# Minibinder variants against the UPF0301 protein BDI_1431

The target is BDI_1431, a UPF0301 protein from Bacteroidales; the sequence used may be one domain of it.

Target sequence: MASYKNIFKITHNDVLPIQGSILIAEPFLQDAYFQRSVVLLIEHTEHGSMGFVLNKKTDLIVNSFFKEFAEFPEIPIYLGGPVSPNRLFFIHSLGDNIIPDALKINDYLYFDGDFNALKRYILNGHPIDGKVKFFLGYSGWTEGQLNHEIKRNSWAVSHITTDNILSADGEGYWKDSVELLGNDYKTWTKYPKDPYLN

Starting minibinder, 86 residues: SQSEEEQAYENFAFIELALRILRLDYEEAKEFFREVADEGAEVTDELIDDDLEFARENVELLRQASEAKRREDDEEFLRLYRELFQ

The two are predicted to dock like this:
Amino acid sequence: MASYKNIFKITHNDVLPIQGSILIAEPFLQDAYFQRSVVLLIEHTEHGSMGFVLNKKTDLIVNSFFKEFAEFPEIPIYLGGPVSPNRLFFIHSLGDNIIPDALKINDYLYFDGDFNALKRYILNGHPIDGKVKFFLGYSGWTEGQLNHEIKRNSWAVSHITTDNILSADGEGYWKDSVELLGNDYKTWTKYPKDPYLN
Amino acid sequence: SQSEEEQAYENFAFIELALRILRLDYEEAKEFFREVADEGAEVTDELIDDDLEFARENVELLRQASEAKRREDDEEFLRLYRELFQ
């Protein structure tokens, strides 16, 4: 009856979440924000955690909010999470010299900064593909909440990401991230997708 | 070594699988079983038919177990899991 029962081996890698880690959703999460998602942690402290879902593109574009971008190529917006869903955030590799007041996440990535500086950078014709990513809202965890979710296998944690974190998009990015976890996670990408959720 | 949380997740994954294979056509279900089977395991039509029949006969208990796990009611989940498989 449980003919495939022992094929679902889950290995905890005992990797602790830190700033700049990714969280890789287990395949059965049904929450619309987190189903087959990869979350970048921009903050992880004793008081809680904050992050952005990287791979869930919306039908909205930055251009629709700023007249000066009306004639520019479309700049996509991603759904970062359920908290503050009307606030626009960004991450980038431009750095705090180009974007003042940007907060360093790691050697490559920065969070926010002076948005007027970013607007000037774009208006001067500098390409942003692969360098800047925009989000509506963010993902938040209260004290102890993320650790609880990891203990229950809602997330796998990785400090190693794919090369294209600022270009991350769709379920393909989730599948690539699962593959980086190794062979013990190979079945995660093989589960049937629920057609009624998308 | 496998913890109780890992075992509980495996049990949940099996319940979710049973619920999801009921939504597949027969050929899709066969392909899925072949993809997830251990290397060297024989996946026969009889084995697939038995697993599909089990899921159909127990669909309401399977749904209840899935809901209990998702709301983190671990005692109810374990009770329902034992009823399904013992």
């Amino acid at each position: 009856m449980a003919s495939y029962k022992n094929i679902f081996k889950i290995t905890h890698n005992d990797v602790l979440p830190i700033q700049g880690s990714i969280l890789i959703a287990e395949p059965f999460l049904q929450d619309a924000y987190f189903q087959r998602s990869v979350v970048l942690l921009i903050e992880h402290t004793e008081h809680g955690s904050m992050g952005f879902v990287l791979n869930k593109k919306t039908d909205l574009i930055v251009n629709s909010f700023f007249k000066e971008f009306a004639e520019f190529p479309e700049i996509p917006i991603y759904l970062g999470g359920p908290v503050s869903p009307n606030r626009l955030f960004f991450i980038h590799s431009l750095g705090d010299n180009i974007i003042p007041d940007a907060l360093k996440i790691n050697d490559y990535l920065y969070f926010d900064g002076d948005f007027n500086a970013l607007k000037r950078y774009i208006l001067n014709g500098h390409p942003i593909d692969g360098k800047v990513k925009f989000f509506l809202g963010y993902s938040g965890w209260t004290e102890g909440q993320l650790n609880h979710e990891i203990k229950r296998n809602s997330w796998a944690v990785s400090h190693i990401t794919t090369d294209n974190i600022l270009s991350a998009d769709g379920e393909g990015y989730w599948k690539d991230s699962v593959e980086l976890l190794g062979n013990d996670y190979k079945t995660w990408t093989k589960y049937p997708k629920d057609p009624y959720l998308n | 070594s496998q913890s109780e949380e890992e075992q509980a997740y495996e049990n949940f994954a099996f319940i979710e699988l049973a619920l999801r294979i009921l939504r597949l056509d027969y050929e899709e279900a066969k392909e899925f079983f072949r993809e997830v089977a251990d290397e060297g395991a024989e996946v026969t039509d009889e084995l697939i038919d038995d697993d599909l029949e089990f899921a159909r006969e127990n669909v309401e208990l399977l749904r209840q177990a899935s809901e209990a796990k998702r709301r983190e009611d671990d005692e109810e989940f374990l009770r329902l899991y034992r009823e399904l498989f013992q």

The site spans the target's N-terminal stretch from Met1 to His12, a loop around Phe28, the region near Arg152 and the C-terminal tail. Every structure here is a model, and every outcome is predicted from those models rather than measured. Each step mutates the parent, the best binder so far.

## Step 1: R70G

Binder Arg70, in helix 3, rests against target Gln30 and hydrogen-bonds to the backbone of target Phe28. With glycine, predicted binding is about the same, and the parent stays. Gly70 makes no lasting contact and the binder shifts, so new backbone hydrogen bonds from helix 1 may offset the loss.

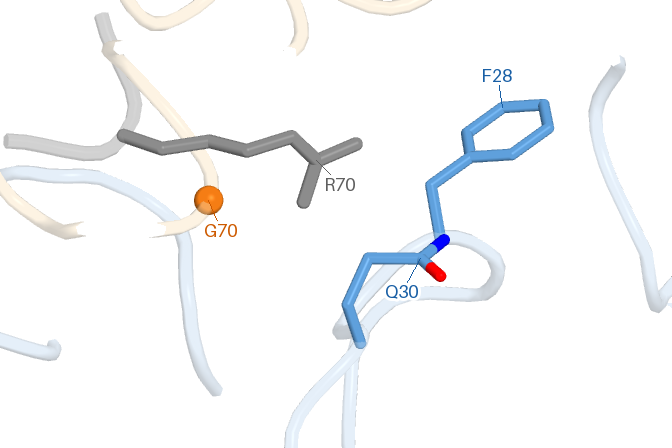
R70G near target Phe28 and Gln30, with the old side chain gray, the new one orange and target residues blue. In every panel, a dashed line is a polar contact in that particular model; the description keeps to bonds found in a majority of the models.

## Step 2: F33V

Binder Phe33, in helix 2, lies against target Tyr4. The modelled interface improves greatly, and this variant becomes the parent. Val33 meets target Phe8 instead, and binder Glu10 pairs backbone to backbone with target Ile10. The smaller side chain probably lets the binder settle into a better-fitting position.

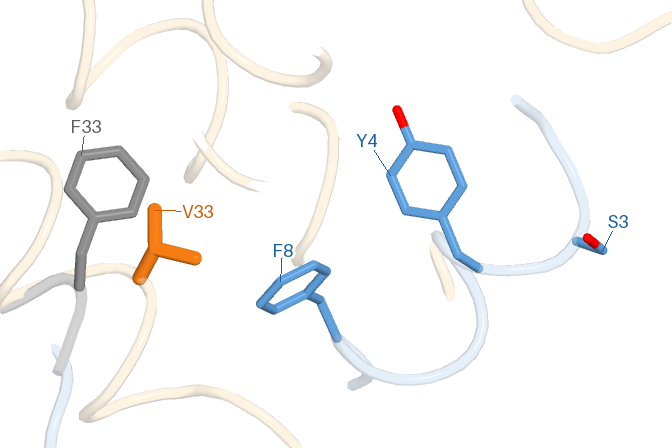
F33V with target Ser3, Tyr4 and Phe8.

## Step 3: V36I

Binder Val36, in helix 2, touches target Phe8, Lys190 and Tyr191. Predicted binding is much weaker with isoleucine, so valine stays. Ile36 keeps those partners, but binder Asp38 loses its backbone pairing with target Ile7. An extra carbon may be enough to wedge the neighboring loop away.

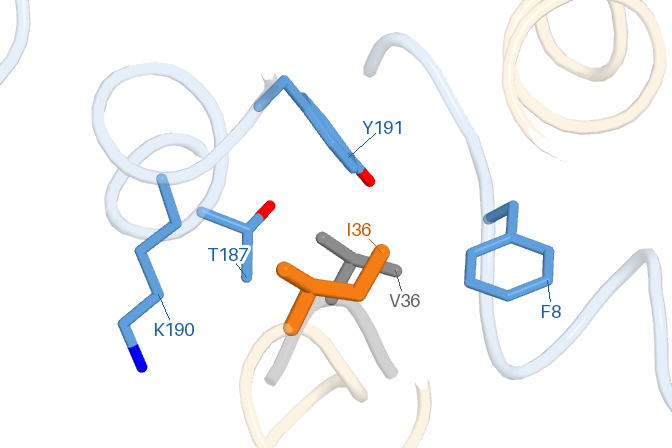
V36I among target Phe8, Thr187, Lys190 and Tyr191.

## Step 4: A37S

Binder Ala37, in the loop after helix 2, contacts target Phe8. The modelled interface deteriorates sharply, and the mutation is dropped. The variant cannot be placed reliably on the target, leaving no contacts to interpret. A hydroxyl may be poorly accommodated beside the aromatic ring.

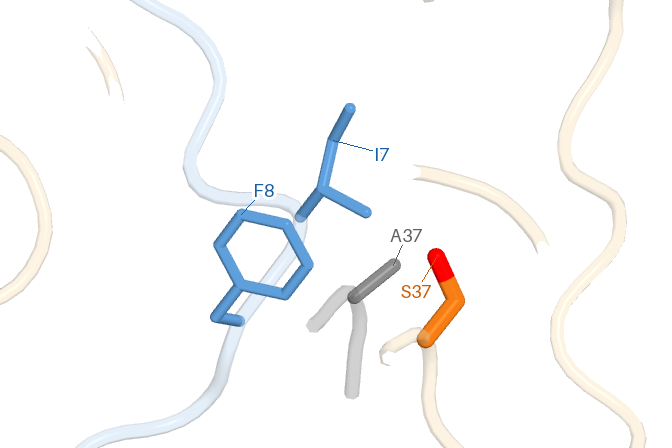
A37S beside target Ile7 and Phe8.

## Step 5: L17S/R23V

In binder helix 1, Leu17 touches target Phe8, while Arg23 lies against target Tyr196 and hydrogen-bonds to the target's Pro195 backbone. Predicted binding is weaker, and the parent stands. Ser17 still reaches Phe8, but Val23 only grazes Pro195. Either reduced hydrophobic surface or the loss of arginine's hold on the tail could be responsible.

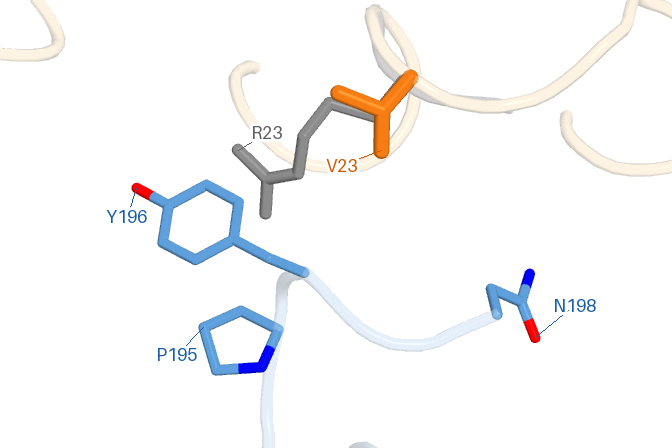
R23V near target Pro195, Tyr196 and Asn198.

## Step 6: E72G

Binder Glu72, in the loop before helix 4, forms a salt bridge with target Arg152 and sits near the like-charged target Glu149. Glycine gives far weaker predicted binding and is not kept. No dependable binding arrangement emerges; a missing charge pair and a looser loop are both plausible causes.

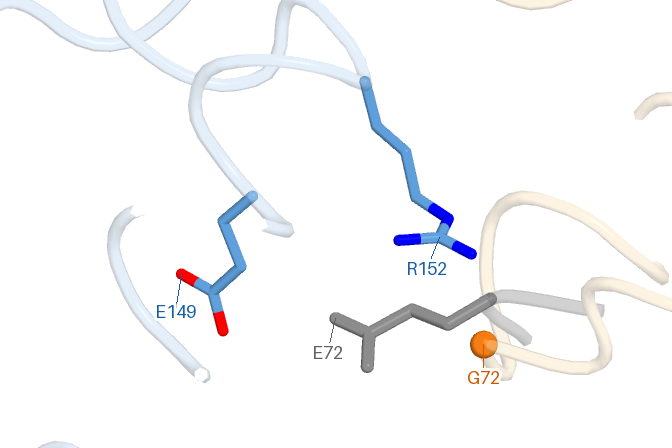
E72G with target Glu149 and Arg152.

## Step 7: L17V

Binder Leu17, which contacts target Phe8, now changes alone. The modelled interface improves, and L17V is carried forward. Val17 retains Phe8, and binder Ala13 now touches that ring too. A shorter, still hydrophobic side chain seems to let helix 1 fit around it better.

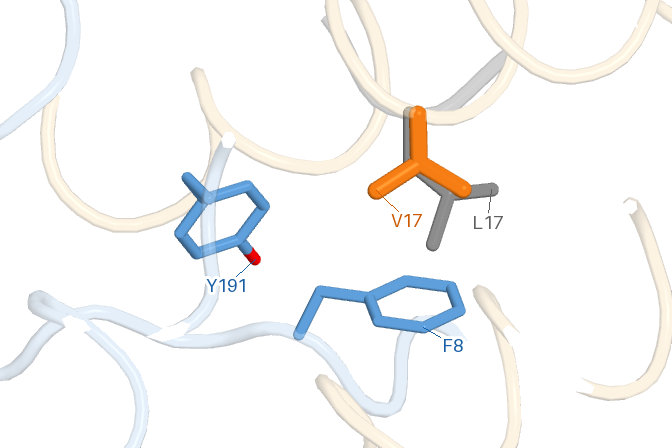
L17V near target Phe8 and Tyr191.

## Step 8: E16F/V17I

Binder Glu16 and Val17, neighbors in helix 1, touch target Phe28 and Phe8 respectively. Predicted binding becomes much weaker, and both mutations are discarded. Ile17 keeps Phe8, and Phe16 adds target Tyr191, Pro192 and Pro195, yet binder Glu10 loses its hydrogen bonds to the target backbone. Added bulk at either position may displace the helix.

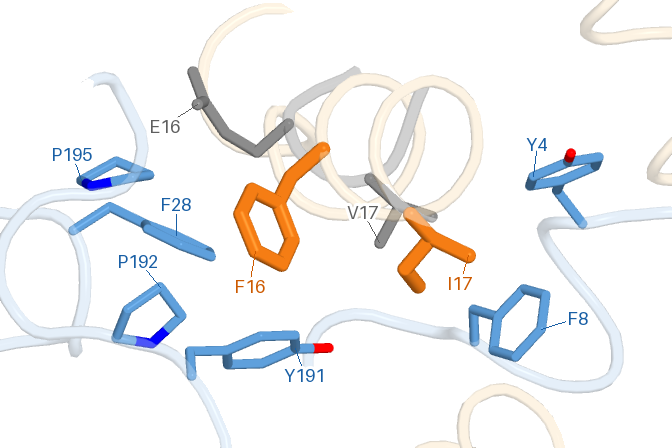
E16F/V17I with target Tyr4, Phe8, Phe28, Tyr191, Pro192 and Pro195.

## Step 9: N11Y

Binder Asn11, in helix 1, hydrogen-bonds to target Asn6 and touches target Lys9. Tyrosine leaves predicted binding essentially unchanged, so the parent is retained. Tyr11 still leans on Asn6, while binder Glu10 loses hydrogen bonds to the target backbone. The contacts do not explain why that loss is tolerated here.

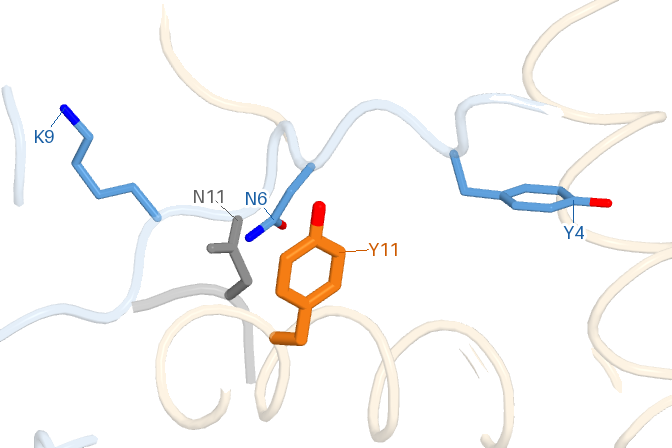
N11Y beside target Tyr4, Asn6 and Lys9.

## Step 10: E10I

Binder Glu10, in helix 1, runs along the target's N-terminal stretch, touching Thr11 and His12 and hydrogen-bonding to the backbone of Ile10 and His12. The modelled interface deteriorates badly, and glutamate stays. The new isoleucine finds no stable partner, suggesting that this exposed backbone suits a side chain able to accept hydrogen bonds.

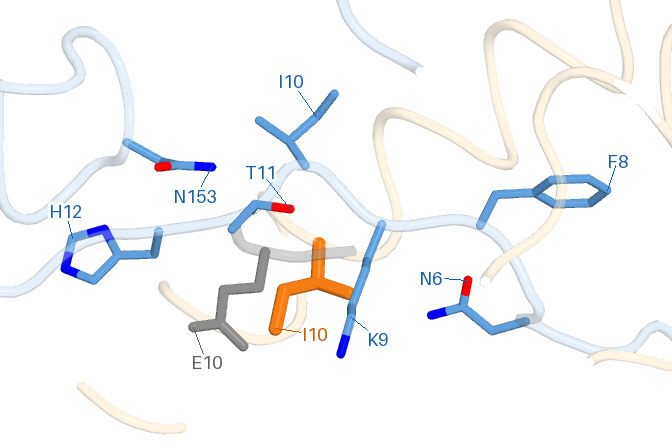
E10I with target Phe8, Lys9, Ile10, Thr11 and His12.

## Step 11: R20E

Binder Arg20, in helix 1, rests on target Pro192. Reversing the charge makes predicted binding far weaker, and the parent holds. Glu20 only brushes target Pro192, Pro195 and Tyr196. Glutamate is shorter and cannot donate hydrogen bonds to the tail's carbonyls, which may account for the drop.

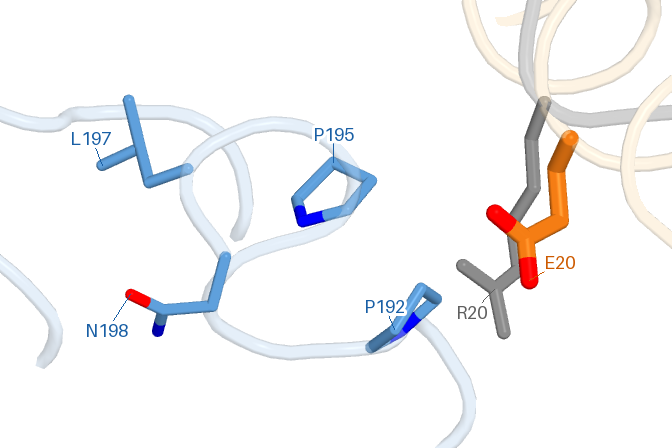
R20E near target Pro192, Pro195, Leu197 and Asn198.

## Step 12: E6Q/D50E

Binder Glu6, in helix 1, and Asp50, in helix 3, make only glancing contact with target Lys151 and Ser3 respectively. The pair yields weaker predicted binding and is set aside. Gln6 meets target His12, Glu50 has no consistent partner, and binder Phe54 leaves target Tyr4. Neither mutation can be singled out as the cause.

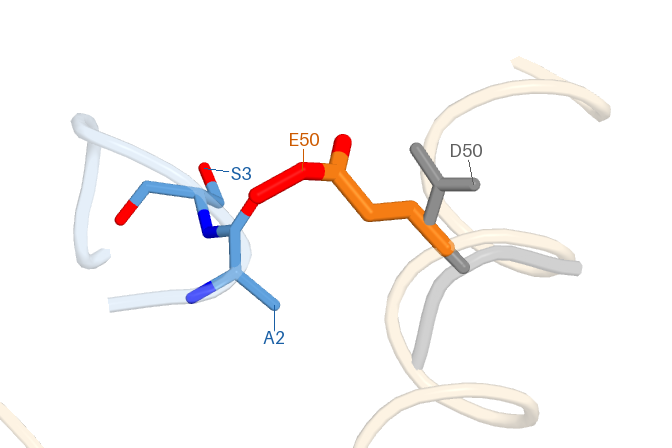
D50E near target Ala2 and Ser3.

## Step 13: A37K

In the current parent, the binder's loop residue Ala37 touches target Ile7. With lysine the modelled interface deteriorates markedly, so alanine remains. Lys37 merely skims target Ile7, Phe8 and Thr187, and binder Asp38 loses its hydrogen bond to target Lys9. Together with A37S, this suggests a position suited to a small nonpolar residue.

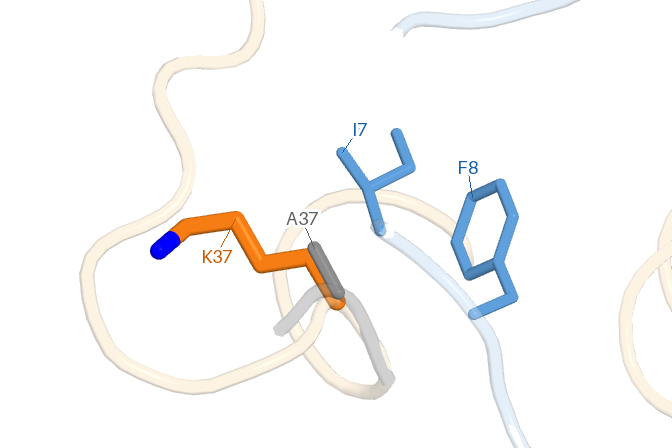
A37K beside target Ile7 and Phe8.

## Step 14: V36N

Binder Val36, set among target Phe8, Lys190 and Tyr191, is exchanged for a polar residue of similar size. Predicted binding is much weaker, and the mutation is rejected. Asn36 keeps both rings but loses Lys190. Burying an amide there is probably costly; with V36I, this points to a need for both valine's shape and its hydrophobicity.

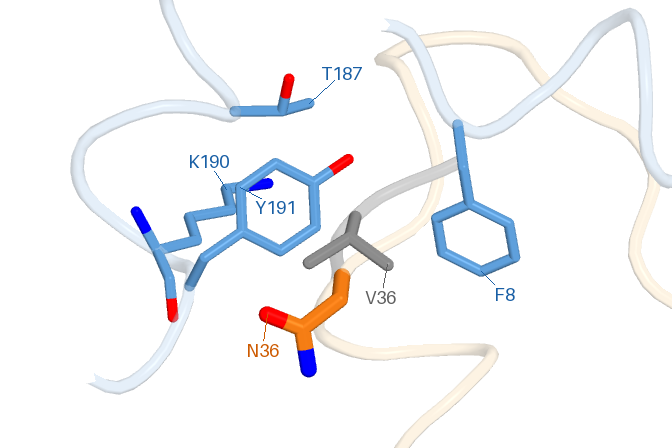
V36N among target Phe8, Thr187, Lys190 and Tyr191.

## Step 15: D50E/D51M

In binder helix 3, Asp50 scarcely reaches target Ser3, and Asp51 grazes target Tyr4 and Phe8. Predicted binding is stronger, and both mutations join the parent. Glu50 now lies against Tyr4, and Met51 against both rings. Flexible, nonpolar methionine plausibly suits this aromatic patch better than aspartate, though neither mutation is tested alone.

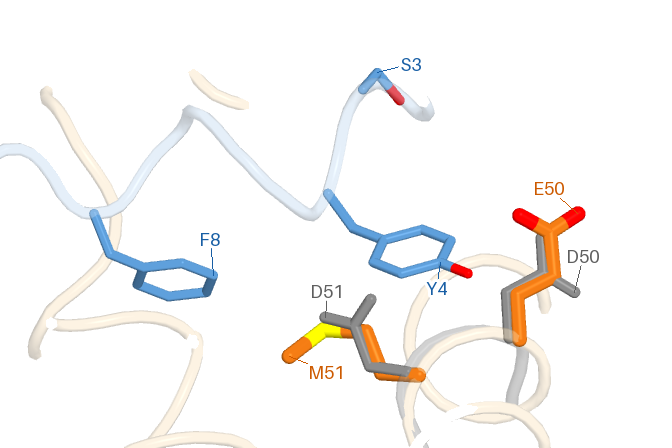
D50E/D51M with target Ser3, Tyr4 and Phe8.

## Step 16: D38V

The binder's loop residue Asp38 pairs backbone to backbone with target Ile7 and hydrogen-bonds to the backbone of target Lys9. The modelled interface deteriorates, so aspartate is kept. Val38 preserves the Ile7 pairing and touches Lys9, but its side chain cannot accept a hydrogen bond, which is the likely cost.

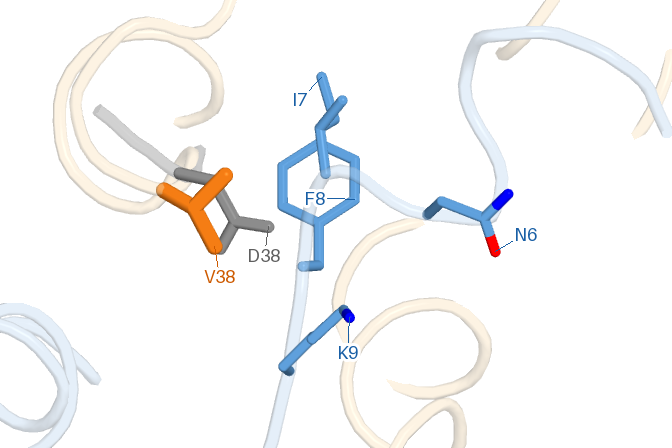
D38V along target Asn6, Ile7, Phe8 and Lys9.

## The resulting design and the target's preferences

The best design carries F33V/L17V/D50E/D51M, and its predicted binding is far stronger than that of the start.

Final sequence: SQSEEEQAYENFAFIEVALRILRLDYEEAKEFVREVADEGAEVTDELIDEMLEFARENVELLRQASEAKRREDDEEFLRLYRELFQ

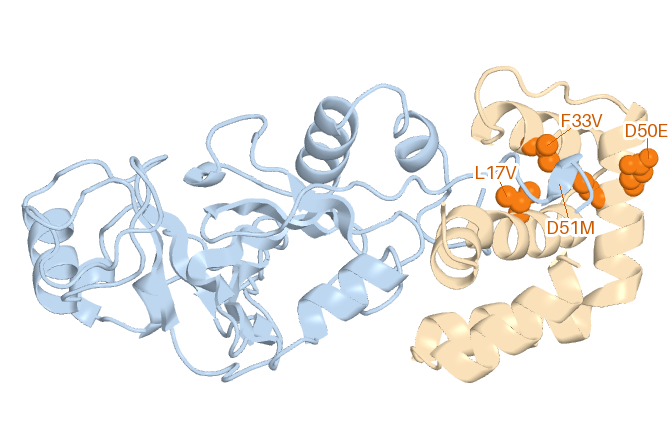
The final complex, with the target pale blue, the binder pale orange and side chains that differ from the start as orange spheres.

The predictions favor a closely fitted hydrophobic surface around target Phe8, built from binder Ala13, Phe14 and valines at 17, 33 and 36, with alanine nearby at 37. They also favor binder Glu50 and Met51, as a pair, against target Tyr4.

Around that core, the models prefer polar anchors. Binder Glu10 and Asp38 hydrogen-bond to the target's N-terminal backbone, and binder Glu72 pairs with target Arg152. Binder Arg20, possibly helped by Arg23, holds the target's C-terminal tail. Binder positions 11 and 70 each tolerate the one substitution tried.

The predictions disfavor larger or more polar residues at binder positions 36 and 37, nonpolar replacements at 10 and 38, glycine at 72, glutamate at 20, and added bulk at 16 and 17 together. A snug fit appears to matter more than a bigger side chain with more contacts.